# Mutating an antibody Fv against a Paenibacillus HEAT repeat-containing protein

The target is a HEAT repeat-containing protein from Paenibacillus, or possibly one domain of it.

Target sequence: MNNYFKNLTSEINSFKNWEDKLTDKSKEWETEYLHWDRIYLAVNKVLRYVPLNEWEIVDDELLLYALARDNEVENVLQLLIEYPEALKRLAYRAFSYEDYEARWQVAFGLGEIENKCDEVQELLTKFLQDENEYVRRRATFAIEKG

Starting Fv, numbered sequentially along each chain: VH: QVQLVQSGAEVKKPGSSVKVSCKASGGTFRLGVISWVRQAPGQGLEWMGSINLQEDTTNYAQKFQGRVTITADESTSTAYMELSSLRSEDTAVYYCARDEANAMAHWGQGTLVTVSS VL: DIQMTQSPSSVSASVGDRVTITCRASQGIEEYLNWYQQKPGKAPKLLIYAAMFRQSGVPSRFSGSGSGTDFTLTISSLQPEDFATYYCQQYGDLYTFGQGTKVEIK

Here is the predicted structure of the unmutated complex.
């Protein structure tokens, strides 16, 4: 694992340890974690400095996890929009990712990139077939935004 | 929505103490960090200290060490800042703030404390 | 304590101008720097945290950059509501504010 991805893993493990101490989860519970700044900085560094051909499957899942947990603030999503090739790669992994919070954000992000090539349109069409109704709705919005 | 409501303005004599309250609503109080920042008339912002309620720790700026005490009452979701041995230079607006991502994201309305003889 | 020095102390600018404010730390603080806006008689408002991330509701004309000791807040096209005083604040070791930069109507 690349050293930048090792650091992101460490910051996500800190979030998971904090989550394990919660006795209940209120609405928007993720936003109460004090150190989201460290997660966002770690995500920015992996996107900026690690070439896509060096990413492993575990790295894809790490980013999809961070994306899913950042569902209220969407800073991870905004970073990914600036890296269209990373976003497209994650879209292929997202189809089998269990957490729909990652899947709808990937569909949204694909709608936000400026150069919607045939690949992006095909990916969005596949999100229209997602099992989750909210993901399908977000894919529809993303297609219409083009 | 996190909201912070502070106690009202105070006029104090030199040598006395003041205790300002900051009642929080929204969010989970016991997981928060509350910071105290003051601003003298026409001057900049000055951090005084913070209380981390999850870790039960308090940190103070060196300038205020020994004169400031920051506490909290979880049952009322209220943080307190007490400044002792007041001088005219302590005349300022005192703010509380709640941190989010290590930044003071939510601020109280401010409490004017005037120290005059 | 880590000292924060802002420059300039004030800037006169017109609506539509690009405004750049800098902040220098007395020692390295990585990316652990926040930016705030304050209007007279009001509490400060968080704009940027961790050097580069906009707080929710902050317009995209505000951007932050830098790491280590040198940091920049940029307003790409100044609007009438942006005339205010701006503060940086480090959190690498406790908290320290810069002295502020006042942005005034030219």
């Amino acid at each position: 694992m690349n050293n930048y991805f090792k650091n992101l893993t460490s910051e996500i493990n800190s979030f998971k340890n904090w989550e394990d101490k919660l006795t209940d989860k209120s609405k928007e519970w993720e936003t109460e974690y004090l150190h989201w700044d460290r997660i966002y900085l770690a995500v920015n560094k992996v996107l900026r400095y690690v070439p896509l051909n060096e990413w492993e499957i575990v790295d894809d899942e790490l980013l999809l996890y961070a994306l899913a947990r950042d569902n209220e603030v969407e800073n991870v999503l905004q970073l990914l929009i600036e890296y269209p090739e990373a976003l497209k790669r994650l879209a292929y992994r997202a189809f089998s990712y269990e957490d729909y919070e990652a899947r709808w954000q990937v569909a949204f992000g694909l709608g936000e990139i400026e150069n919607k090539c045939d690949e992006v349109q095909e990916l969005l069409t596949k999100f229209l077939q997602d099992e989750n109704e909210y993901v399908r709705r977000r894919a529809t919005f993303a297609i219409e935004k083009g | 929505q996190v909201q912070l409501v502070q106690s009202g303005a105070e006029v104090k004599k030199p040598g006395s103490s003041v205790k300002v309250s900051c009642k929080a609503s929204g969010g989970t109080f016991r997981l928060g960090v509350i910071s105290w920042v003051r601003q003298a008339p026409g001057q900049g912002l000055e951090w005084m200290g913070s209380i981390n309620l999850q870790e039960d720790t308090t940190n103070y700026a060196q300038k205020f060490q020994g004169r400031v005490t920051i506490t909290a009452d979880e049952s009322t979701s209220t943080a307190y800042m007490e400044l002792s041995s007041l001088r005219s230079e302590d005349t300022a607006v005192y703010y509380c703030a709640r941190d989010e991502a290590n930044a003071m994201a939510h601020w109280g309305q401010g409490t004017l404390v005037t120290v005059s003889s | 304590d880590i000292q924060m020095t802002q420059s300039p102390s004030s800037v006169s600018a017109s609506v539509g101008d690009r405004v750049t404010i800098t902040c220098r730390a007395s020692q390295g603080i990585e990316e652990y720097l926040n930016w705030y806006q304050q209007k007279p008689g009001k509490a400060p408002k968080l704009l940027i945290y961790a050097a580069m991330f906009r707080q929710s509701g902050v317009p995209s004309r505000f951007s932050g950059s830098g790491s280590g000791t040198d940091f920049t807040l940029t307003i790409s096209s100044l609007q009438p509501e942006d005339f205010a005083t701006y503060y940086c604040q480090q959190y690498g070791d406790l908290y320290t504010f810069g002295q502020g930069t006042k942005v005034e109507i030219k």

All structures and binding effects described here come from computational prediction, and none from a laboratory measurement.

## The VL loops and their VH neighbors

Would VL G92->Y strengthen the binder's grip on the target?

Result: No, the predicted grip is far weaker, and the starting design remains the baseline. Neither glycine nor tyrosine keeps a steady target contact at this CDR-L3 position, so the contacts do not explain the loss. The loop may need glycine's small size or backbone freedom.

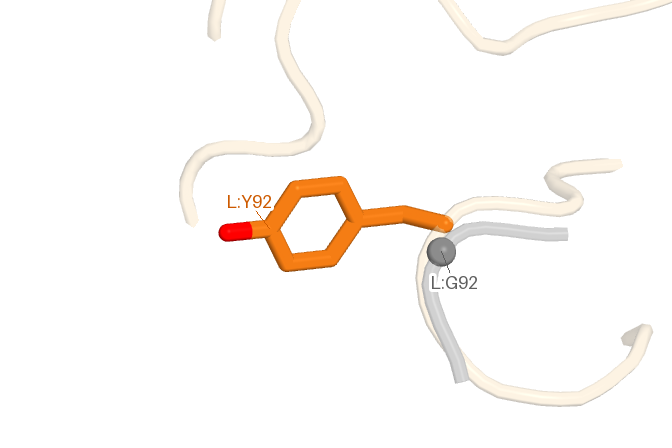
VL G92->Y is shown with no target residue near enough to draw; in close-ups, old side chains are gray, new ones orange and target residues blue. The close-ups each come from a single predicted structure, whose polar contacts are dashed; the discussion ignores those that don't recur across predictions.

Would the VH V33->M + VH A101->K + VL Y32->M mutant outcompete the baseline for the target?

Result: No, it is predicted to lose by a wide margin. In the baseline, VH V33 rests against target L34, VH A101 hydrogen-bonds to that leucine backbone to backbone, and VL Y32 covers target L41. The mutant cannot be placed reliably on the target. Longer side chains may crowd target L34, but no single mutation can be blamed.

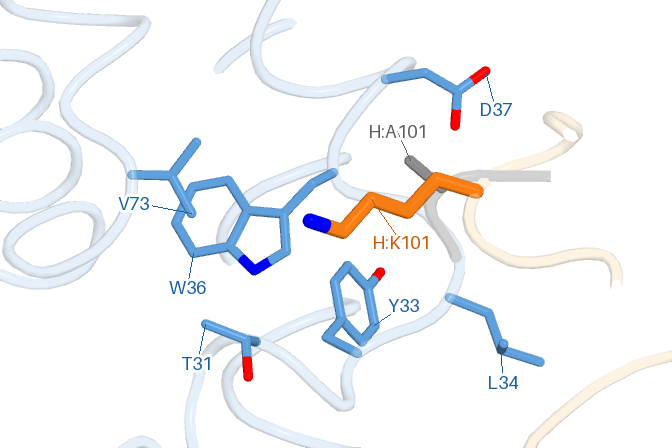
VH A101->K is shown with target T31, Y33, L34, W36, D37 and V73.

How does VL E31->M alter the interaction between binder and target?

Result: The predicted interaction is greatly diminished. In CDR-L1, VL E31 lies against target L41 and forms a salt bridge with target K45. Methionine keeps the leucine contact but has no charge to pair with the lysine. VL F53 also trades its contact with target L41 for one with target N75. The lost salt bridge is a likely cause.

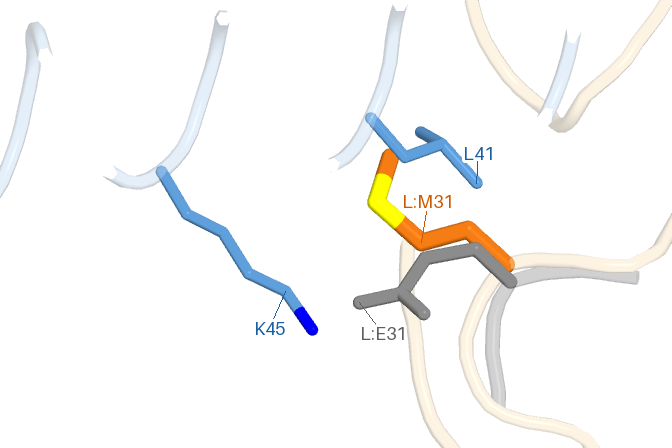
VL E31->M is shown with target L41 and K45.

Would VH R30->K + VL Y49->N + VL F53->G tighten the binder's hold?

Result: No, the modelled hold is much weaker. In the baseline, framework residue VL Y49 contacts target D37 and Y40 and hydrogen-bonds to target N75. VL F53, in CDR-L2, nestles among target Y40, L41 and L79, while VH R30 only grazes target T23. No dependable pose emerges for the mutant. Removing the aromatic rings plausibly strips away useful packing, though the mutations' effects cannot be separated.

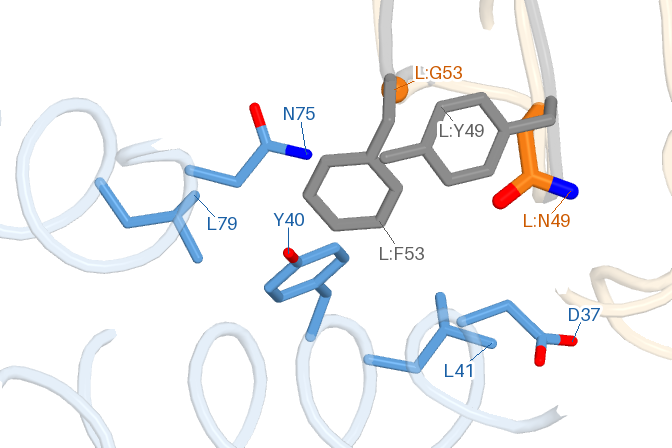
VL Y49->N + VL F53->G is overlaid on the baseline pose with target D37, Y40, L41, N75 and L79.

Would the VL Y32->R mutant beat the baseline in competition for the target?

Result: No, it is expected to lose heavily. The tyrosine lies against target L41, whereas arginine finds no lasting contact. VH R98 gains a salt bridge with target E32, but VH N102 loses its backbone hydrogen bond to target L34. A flexible, charged side chain probably covers the nonpolar leucine less well than the tyrosine ring does.

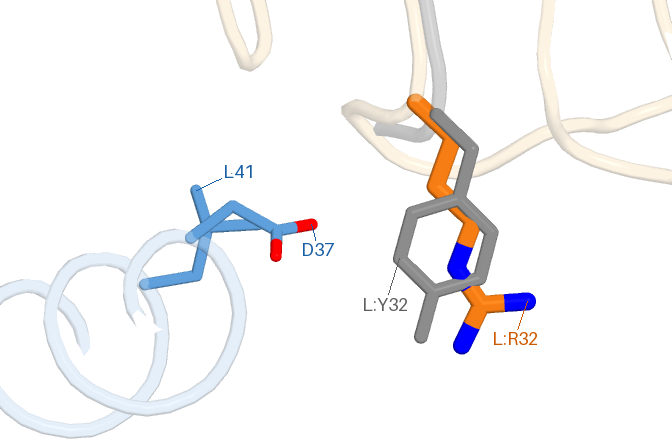
VL Y32->R is shown with target D37 and L41.

## CDR-H2 and the surroundings of target L34

How does VH L53->E change the interaction with the target?

Result: The predicted interaction is enhanced, and this mutant becomes the baseline. Neither side chain makes a steady target contact from this CDR-H2 position, although VH N102 now packs against target D37. Glutamate may suit a solvent-facing site better than leucine, but the contacts offer no direct explanation.

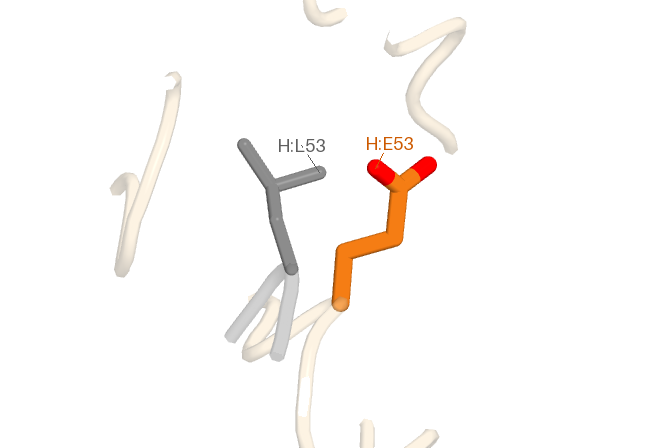
VH L53->E is shown with no target residue near enough to draw.

Would VH F29->G + VH D99->L + VL R54->L strengthen the grip?

Result: Yes, predicted binding is stronger, and all three mutations join VH L53->E in the baseline. In CDR-H3, VH D99 only brushes target L34, while the new leucine packs against it. VH 29 and VL 54 have no steady target contact before or after. Replacing a charge beside target L34 with a hydrophobic partner is a plausible source of the gain, but that mutation is never tested alone.

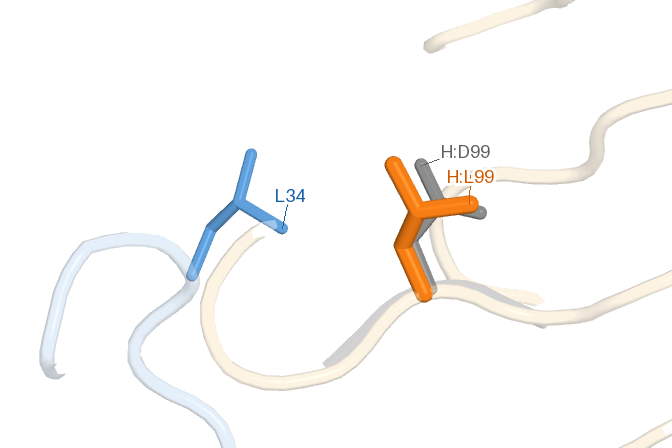
VH D99->L is shown with target L34.

Would the VH Q54->E mutant outcompete this baseline?

Result: Plausibly not; the two are predicted to be evenly matched, so the mutation is not kept. The glutamine has no steady target partner, and glutamate gains a hydrogen bond to target W18. The new bond may only repay the cost of drawing a charged group away from water.

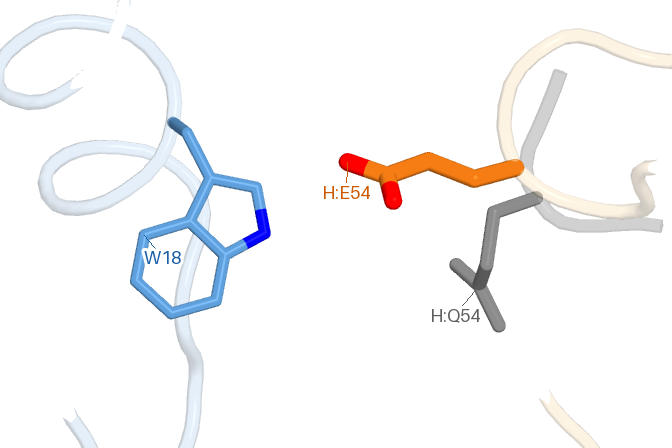
VH Q54->E is shown with target W18.

## CDR-H3 and the target helix bearing L41 and K45

What does VH N102->Y do to the interaction?

Result: The computed interaction is sharply diminished. VH N102 packs against target L34 and D37 and hydrogen-bonds to target H35 and D37, while its backbone bonds to that of target L34. Tyrosine retains the backbone bond and lies against target L34 and H35, but loses the other hydrogen bonds. A bulky ring seems a poor substitute for a compact polar group beside target D37.

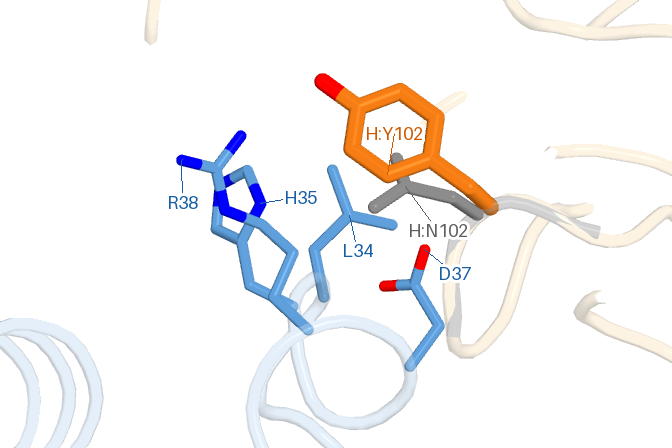
VH N102->Y is shown with target L34, H35, D37 and R38.

Would VH A101->S + VH N102->I + VL E31->L give a firmer grip?

Result: No, predicted binding is far weaker. In the baseline, both VH residues bond to the backbone of target L34 and touch target D37, while VL E31 pairs with target K45. The mutant's placement is uncertain. Isoleucine cannot make side-chain hydrogen bonds and leucine cannot form a salt bridge, which fits the earlier single mutants, though each mutation's share is unknown.

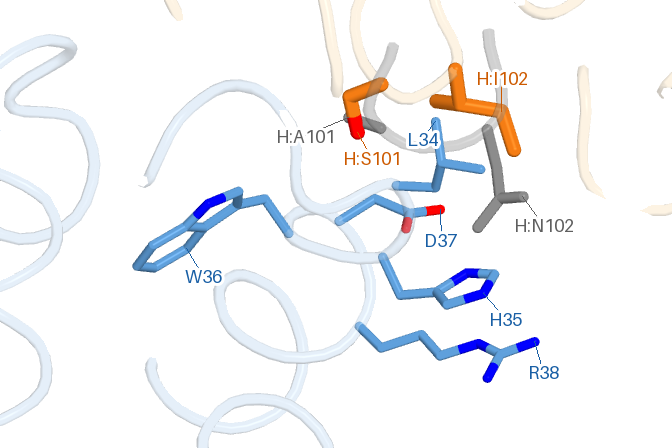
VH A101->S + VH N102->I is shown with target L34, H35, W36, D37 and R38.

Would the VH N52->D + VL E31->Q + VL F53->Y mutant win the target from the baseline?

Result: No, it is predicted to fall far behind. In the baseline, VH N52 skims target L34, VL E31 pairs with target K45, and VL F53 sits against target Y40, L41 and L79. The mutant has no trustworthy pose to compare. Although similar in shape, the replacements add a charge near a leucine, remove the salt bridge's negative charge and bring a hydroxyl to a largely nonpolar patch. Any of these could contribute.

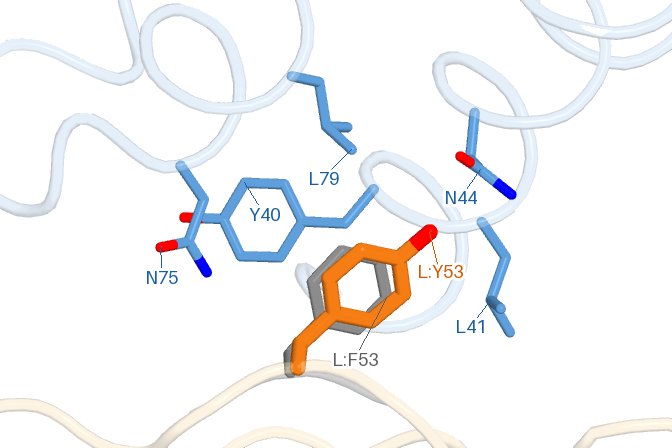
VL F53->Y is overlaid on the baseline pose with target Y40, L41, N44, N75 and L79.

How does VH E100->D affect the interaction?

Result: The predicted interaction is essentially unaltered, and the baseline stays. Glutamate lightly touches target L34, and aspartate lightly touches target T31 and L34. Elsewhere, VH R30 gains a salt bridge with target D24, without evident benefit. With so little contact at VH 100, either acid appears acceptable.

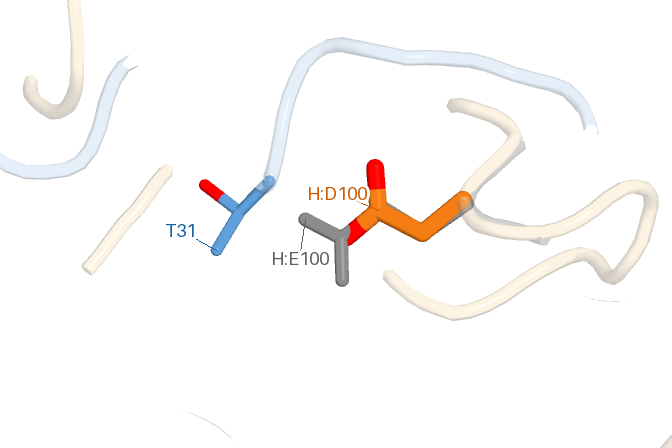
VH E100->D is shown with target T31.

## Around target D37 and Y40

Would VL Y32->W + VL Y49->N + VL Y91->L improve the binder's hold?

Result: No, the hold is predicted to weaken greatly. In the baseline, VL Y32 covers target L41, VL Y49 meets target Y40 and N75, and VL Y91 both packs against and hydrogen-bonds to target D37. No reliable bound arrangement is found for the mutant. The tyrosines' fit and hydroxyl groups may both matter, but this combination cannot show which matters most.

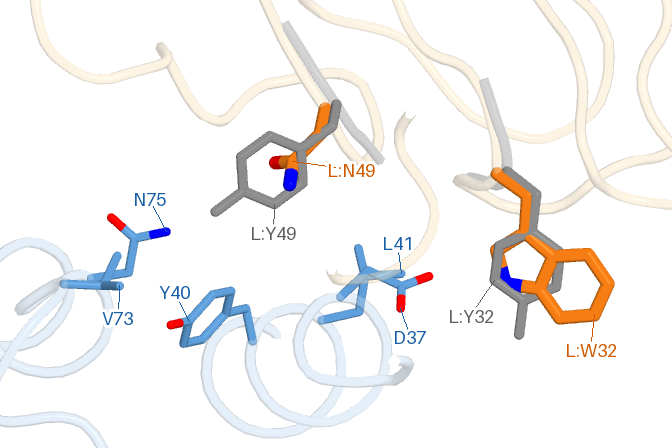
VL Y32->W + VL Y49->N is overlaid on the baseline pose with target D37, Y40, L41, V73 and N75.

Would the VH V33->F + VH A101->Y + VL Y91->H mutant outcompete the baseline?

Result: No, it is expected to lose by a large margin. VH F33 still contacts target L34. VH Y101 keeps the backbone bond but packs against target W36 and Y40 in place of D37. VL H91 only grazes target D37, losing the tyrosine's hydrogen bond. VL Y49 gains contact with target D37, while VH L99 loses its packing on target L34. The larger VH rings may disturb the fit, or the missing hydrogen bond may dominate.

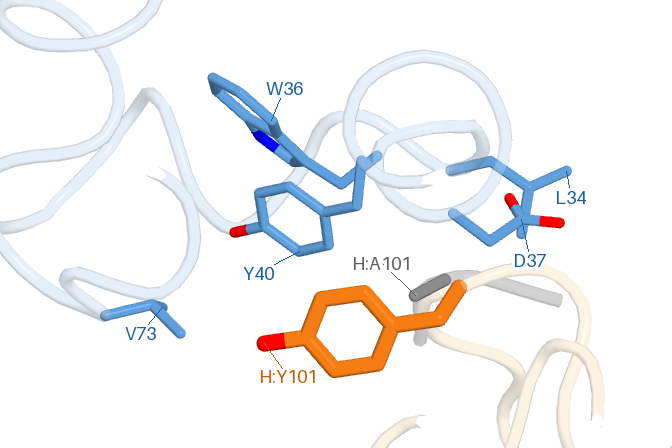
VH A101->Y is shown with target L34, W36, D37, Y40 and V73.

How does VH N102->S alter the interaction?

Result: Predicted binding stays roughly where it was, and asparagine is retained. Serine preserves the backbone pairing with target L34 and the hydrogen bond to target D37. It gives up asparagine's packing and the bond to target H35, but its hydroxyl bonds to the backbone of target L34. Set beside the tyrosine mutant, this suggests that small size and a bond to target D37 matter more than the bond to target H35.

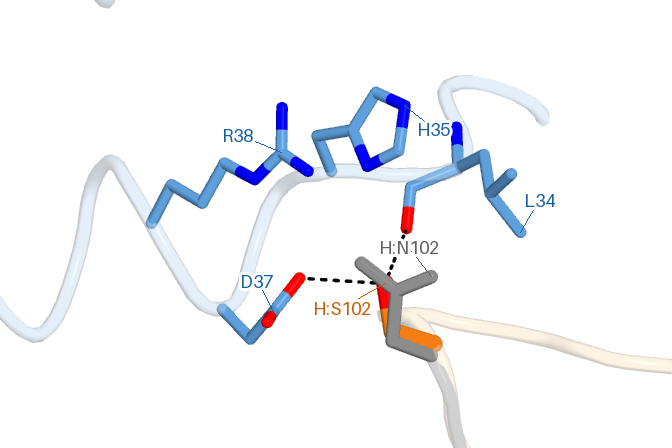
VH N102->S is shown with target L34, H35, D37 and R38.

## The whole interface

The best design carries VH F29->G + VH L53->E + VH D99->L + VL R54->L. It is predicted to bind far better than the starting Fv, and its interface is modelled with confidence.

Final sequence: VH: QVQLVQSGAEVKKPGSSVKVSCKASGGTGRLGVISWVRQAPGQGLEWMGSINEQEDTTNYAQKFQGRVTITADESTSTAYMELSSLRSEDTAVYYCARLEANAMAHWGQGTLVTVSS VL: DIQMTQSPSSVSASVGDRVTITCRASQGIEEYLNWYQQKPGKAPKLLIYAAMFLQSGVPSRFSGSGSGTDFTLTISSLQPEDFATYYCQQYGDLYTFGQGTKVEIK

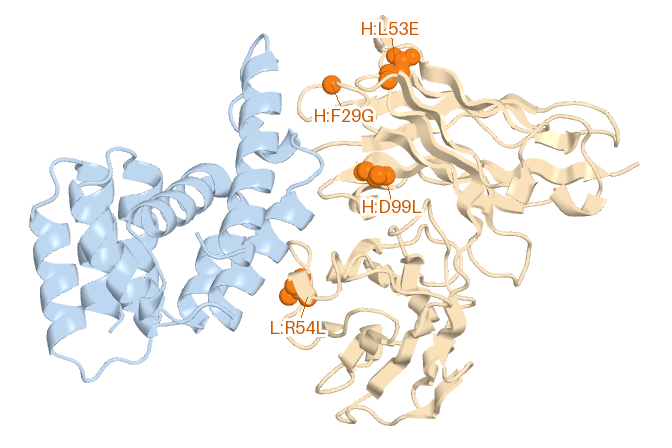
The final complex is shown with the target in pale blue, the binder in pale orange and side chains that differ from the start as orange spheres.

Around target L34, the predictions favor backbone hydrogen bonds from VH 101 and 102, with nonpolar packing from VH V33 and L99. Target D37 appears to want hydrogen bonds from VL Y91 and from a compact polar residue, asparagine or serine, at VH 102. Away from direct contact, glutamate is favored over leucine at VH 53.

Along the helix bearing target Y40, L41 and K45, the predictions favor a negative charge at VL 31 and a tyrosine at VL 32. The rings of VL Y49 and F53 extend the contact to target N75 and L79. The evidence for those rings, as for VL Y91 and VH V33, L99 and A101, comes only from combined mutations.

The predictions argue against removing the charge opposite target K45, placing arginine at VL 32 or putting a bulky side chain at VH 102. Less directly, they also discourage enlarging VH 33 and 101 or stripping away the VL aromatic rings.